Student: Which surface of ribonuclease VapC does this antibody Fv cover?

The target: MFLLDTNVISELRRPDKAHRNVAAWASSIPAASFFISVISILEIELGARLIERKDTTQGAILRAWIDNHILARFEDRILAIDTAVAQRCAQLHVPNPRAERDALIAATAFVHGLTIVTRNVGDFEPIGVPLLNPWGDA

The starting design: VH: EVQLVQSGAEVKKPGASVKVSCKASGYISNYLAIHWVRQAPGQGLEWIGGIRPLRGSTVYRRKFQGRVTMTADTSTSTVYMELSSLRSEDTAVYYCARLGGGLDLGVWGQGTLVTVSS VL: DVQVTQSPSSLSASVGDRVTITCRSSQSAYHPLLGNLLSWYLHKPGKAPQLLIYEASNRASGVPDRFSGSGSGTDFTLTISSLQPEDFATYYCMQSGPTSITFGQGTKVEIK

Tutor: A mostly helical one, with a hydrophobic patch around L12 and F34 and a more polar stretch from D67 to E75. Binder residues carry H: or L: for the heavy or light chain, numbered sequentially; target residues have no prefix. All structures and binding effects here are computed, not measured.

Student: Call the best design so far the parent sequence. Should L:P32S with L:L33F be considered a gain-of-binding variant?

Tutor: No, it is predicted to lose binding badly. In the parent, these CDR-L1 residues cover nonpolar surface: L:P32 rests on P15 and A26, and L:L33 on L12 and F34. Serine may loosen the loop, or phenylalanine may crowd the patch, but the variant cannot be placed reliably.

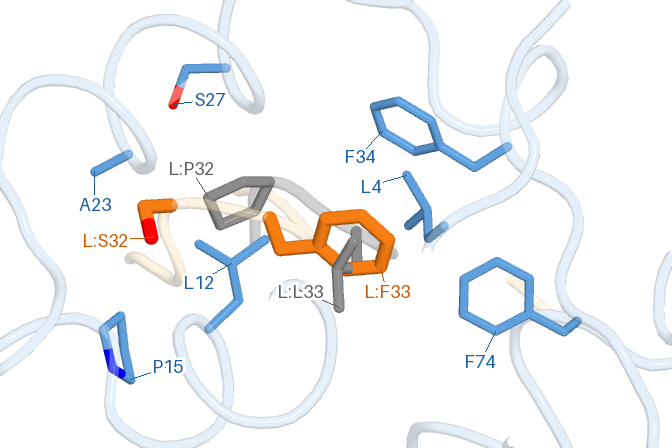
L:P32S and L:L33F near L12, P15 and F34, with old side chains gray, new ones orange and target residues blue. Here and below, any dashes link polar atoms that lie close in one sampled model; the discussion ignores those that don't recur across predictions.

Student: How does H:G101R with L:L33D compare with the parent sequence?

Tutor: It is expected to underperform by far. H:G101 in CDR-H3 originally grazes A72 and R73, and no dependable pose emerges for the variant. Arginine may need too much room, while aspartate would bring charge to the hydrophobic patch.

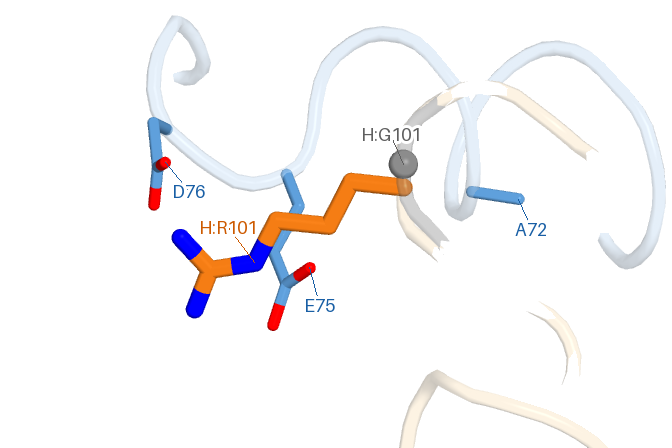
H:G101R, laid onto the parent's pose, near A72, E75 and D76.

Student: Does H:Y31F with H:R55T push affinity up or down?

Tutor: Up, in the prediction, so this becomes the parent sequence. In CDR-H1, phenylalanine keeps tyrosine's contacts with L71 and E75 and adds I78. In CDR-H2, threonine gives up salt bridges to E45 and D67, but also removes a positive charge near R49 and R63. Better packing or less repulsion could be responsible.

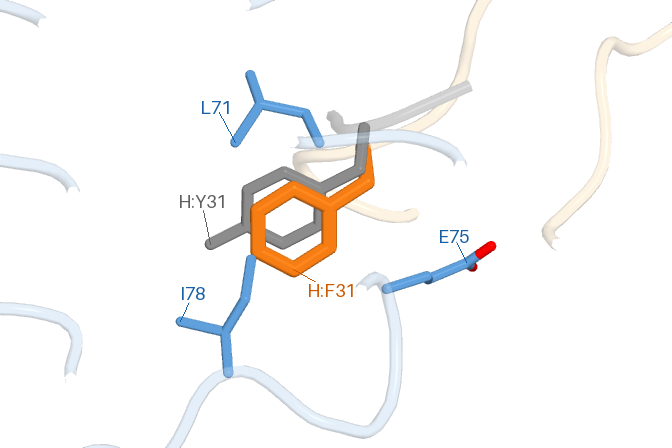
H:Y31F beside L71, E75 and I78.

Student: I need something at least as good as that. Does H:Y27N with L:G97R clear the bar?

Tutor: No, it is expected to fall short. Neither residue at H:27 holds a target contact, and arginine at L:97 in CDR-L3 only brushes H69, as glycine does. Despite some new packing elsewhere, L:S96 loses its backbone hydrogen bond to H69 and H:L103 comes off R73, which may explain the decline.

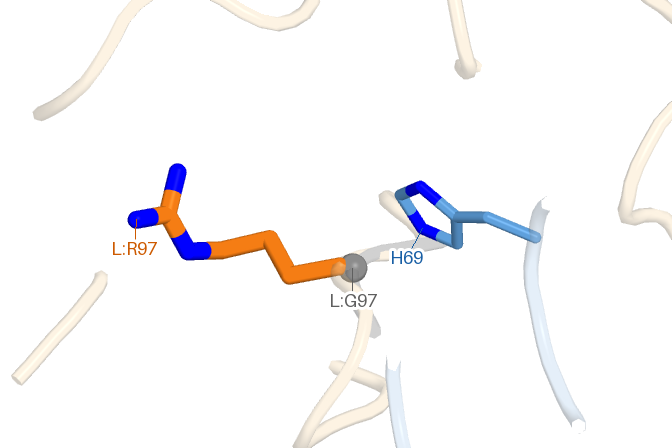
L:G97R beside H69.

Student: Could L:G97L with L:P98V give a tighter hold?

Tutor: Yes, the modelled hold is tighter, and both substitutions carry forward. Valine abandons proline's contacts with W65, N68 and H69, while the backbone bond to H69 passes from L:S96 to L:L97. Meanwhile L:H31 and L:L33 settle against W65, and L:H31 gains a hydrogen bond to the R13 backbone. The benefit may lie in how the loops sit together.

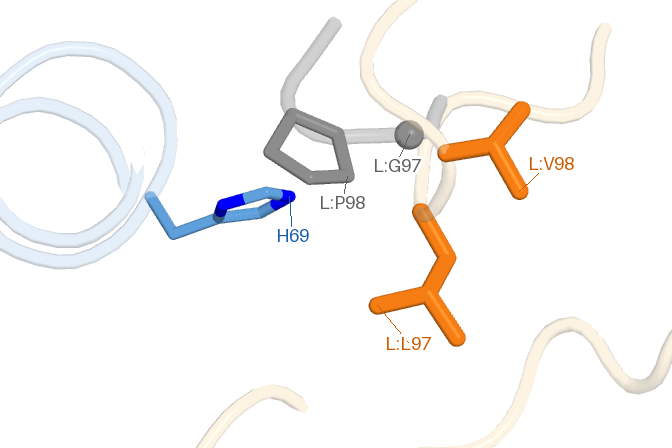
L:G97L and L:P98V near H69, with the old binder laid onto the new pose.

Student: Before I order H:R98T with H:G101Y, does it hurt binding?

Tutor: Yes, predicted binding suffers greatly. Threonine removes the salt bridge from H:R98 to E75. Tyrosine lies against E75, but glycine's backbone hydrogen bond to R73 disappears, as does the bond from H:S57 to D67. Added packing seems a poor exchange for these polar links.

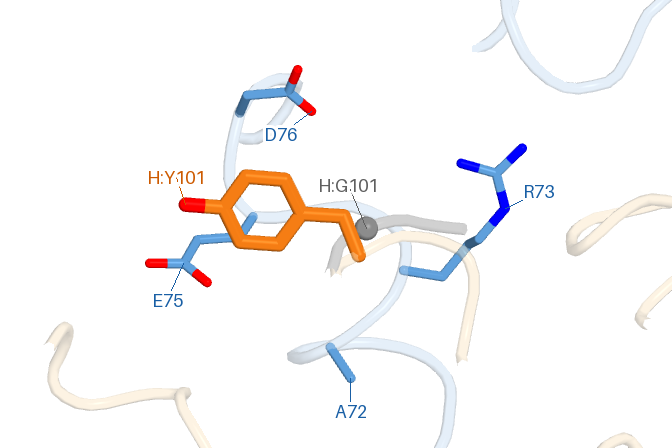
H:G101Y near A72, R73, E75 and D76.

Student: Does H:L99F with H:L103T count as a gain of binding?

Tutor: No, it counts as a computed loss. In CDR-H3, phenylalanine packs against A72 and R73 where H:L99 makes only glancing contact, but threonine surrenders the snug fit of H:L103 against H69, A72 and R73. Hydrogen bonds to R73 and D67 also go, and new salt bridges to those residues apparently cannot compensate.

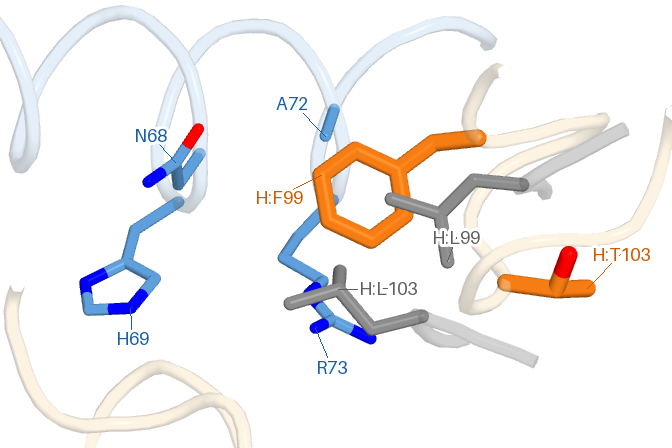
H:L99F and H:L103T near H69, A72 and R73.

Student: Evaluate H:S57N with L:L97N against the parent sequence.

Tutor: It is predicted to underperform the parent. Asparagine at H:57 keeps the hydrogen bond to D67 and reaches R63, while asparagine at L:97 keeps the backbone bond to H69. The contacts don't explain this loss.

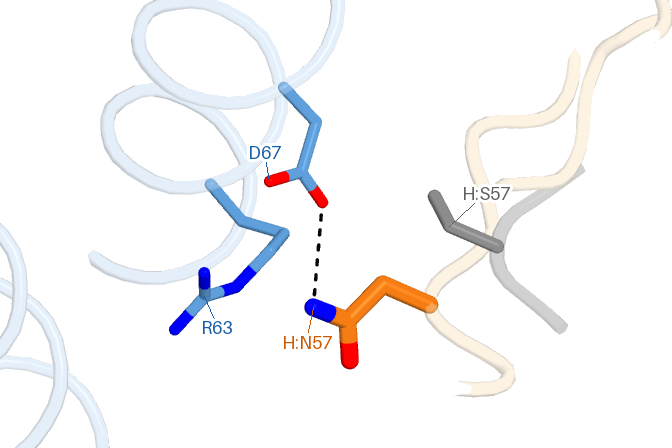
H:S57N beside R63 and D67.

Student: Which way does L:L33G with L:S96G move affinity?

Tutor: Sharply down, by prediction, with no trustworthy pose. In the parent, L:L33 nestles against L12, F34 and W65, whereas L:S96 only skims H69. Glycine would leave the hydrophobic patch uncovered, and both loops may become floppier.

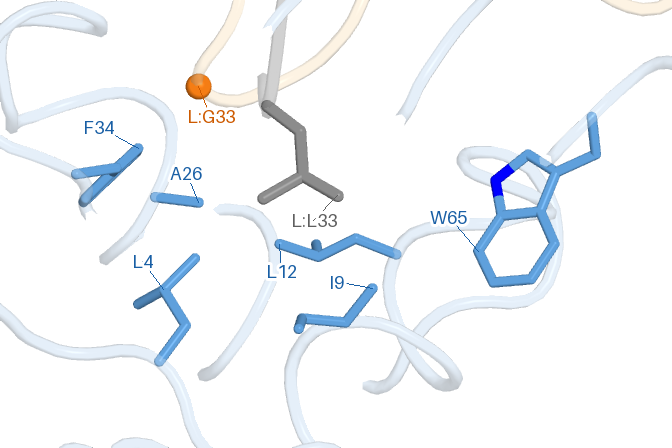
L:L33G near I9, L12, F34 and W65.

Student: Does H:F31A with H:R52Q at least match the parent sequence?

Tutor: No, it is predicted to fall far short. Alanine removes the ring covering L71, E75 and I78. H:R52 lies along D67 and L71 and bonds to the D67 backbone, which the shorter glutamine may not reach. The variant's placement is uncertain, and either change could be responsible.

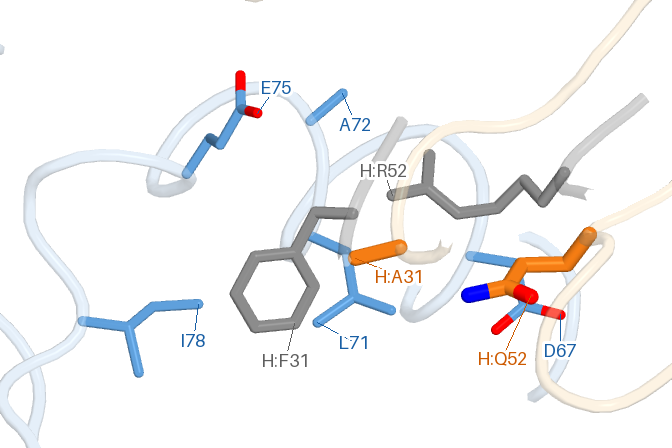
H:F31A and H:R52Q near D67, L71, E75 and I78.

Student: Might H:G100A with L:Y30M tighten the grip?

Tutor: No, the expected grip is much looser, with no convincing pose. H:G100 barely meets A72, and L:Y30 only grazes A26 and S27, so contacts explain little. Perhaps CDR-H3 needs a backbone shape that glycine allows, or tyrosine supports CDR-L1.

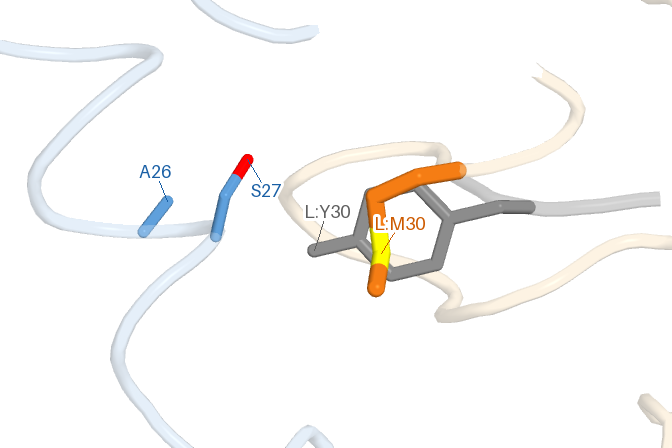
L:Y30M beside A26 and S27.

Student: Before L:E55Q with L:T99L goes on my order sheet, does it harm binding?

Tutor: Yes, modelled binding weakens. Leucine adds packing on N68 and H69 that threonine lacks, but neutral glutamine in CDR-L2 loses the salt bridge to R73. H:G101 also loses its bond to R73, and L:H31 its contacts with R13 and W65. These losses seem to outweigh the addition.

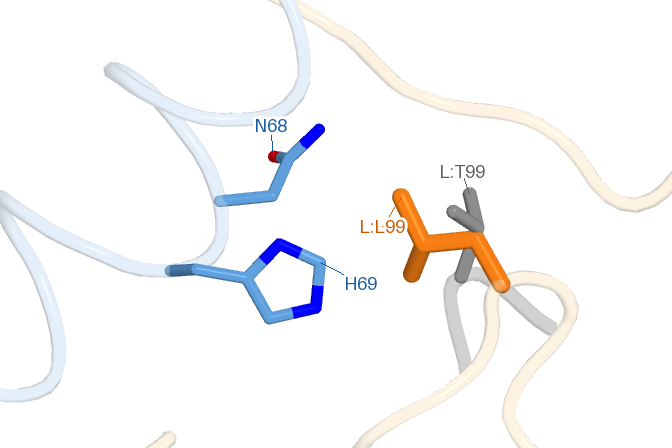
L:T99L beside N68 and H69.

Student: Is H:I28T with L:P32H a gain-of-binding design?

Tutor: No, a large loss is predicted. H:28 has no lasting target contact either way. Histidine at L:32 keeps P15 but trades A26 for L12 and A23. Both designs replacing this proline fare badly, suggesting its rigidity matters, though neither changes it alone.

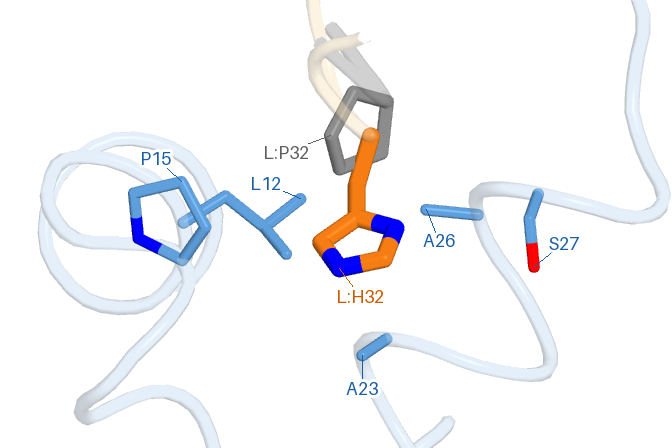
L:P32H near L12, P15, A23 and A26.

Student: How does H:F31Y with L:S100L measure up to the parent sequence?

Tutor: It is expected to outperform the parent, and both substitutions stay. The restored tyrosine touches L71, E75 and I78 just as phenylalanine does. Leucine in CDR-L3 lies against N68 and H69, where serine has no stable contact. That added packing is a plausible cause, although the pair's effects cannot be separated.

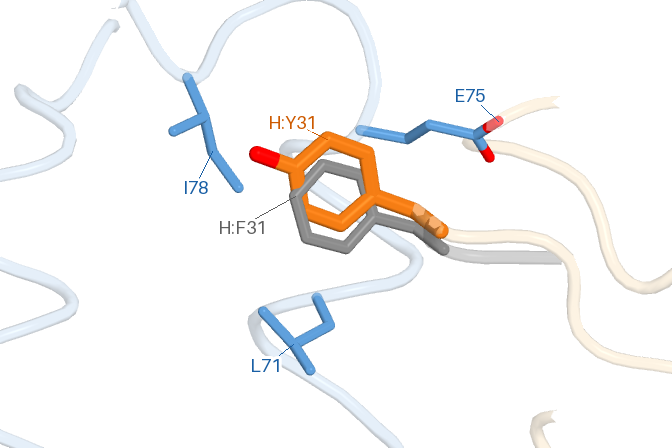
H:F31Y beside L71, E75 and I78.

Student: Which design is best overall?

Tutor: That one, predicted to bind far better than the start. It carries H:R55T, L:G97L, L:P98V and L:S100L.

Its sequence: VH: EVQLVQSGAEVKKPGASVKVSCKASGYISNYLAIHWVRQAPGQGLEWIGGIRPLTGSTVYRRKFQGRVTMTADTSTSTVYMELSSLRSEDTAVYYCARLGGGLDLGVWGQGTLVTVSS VL: DVQVTQSPSSLSASVGDRVTITCRSSQSAYHPLLGNLLSWYLHKPGKAPQLLIYEASNRASGVPDRFSGSGSGTDFTLTISSLQPEDFATYYCMQSLVTLITFGQGTKVEIK

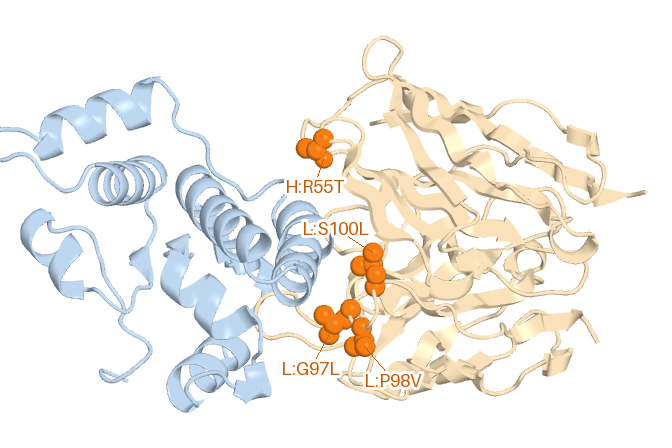
The final complex, with VapC pale blue, the binder pale orange and side chains that differ from the start as orange spheres.

Student: So what does this target want from a binder?

Tutor: On the hydrophobic patch, the predictions favor leucine at L:33 against I9, L12, F34 and W65, with proline at L:32 and a hydrogen-bonding histidine at L:31. They favor an aromatic ring at H:31 over L71 and I78, and leucines at L:34, L:100 and H:103 around H69.

The favored polar partners are H:R98 for E75, L:E55 and the H:G101 backbone for R73, and H:R52 and H:S57 for D67. Since substitutions come in pairs, individual preferences remain inferences, but the predictions discourage replacing L:P32 or L:L33, enlarging H:G100 or H:G101, and trading the salt bridges to R73 and E75 for extra packing.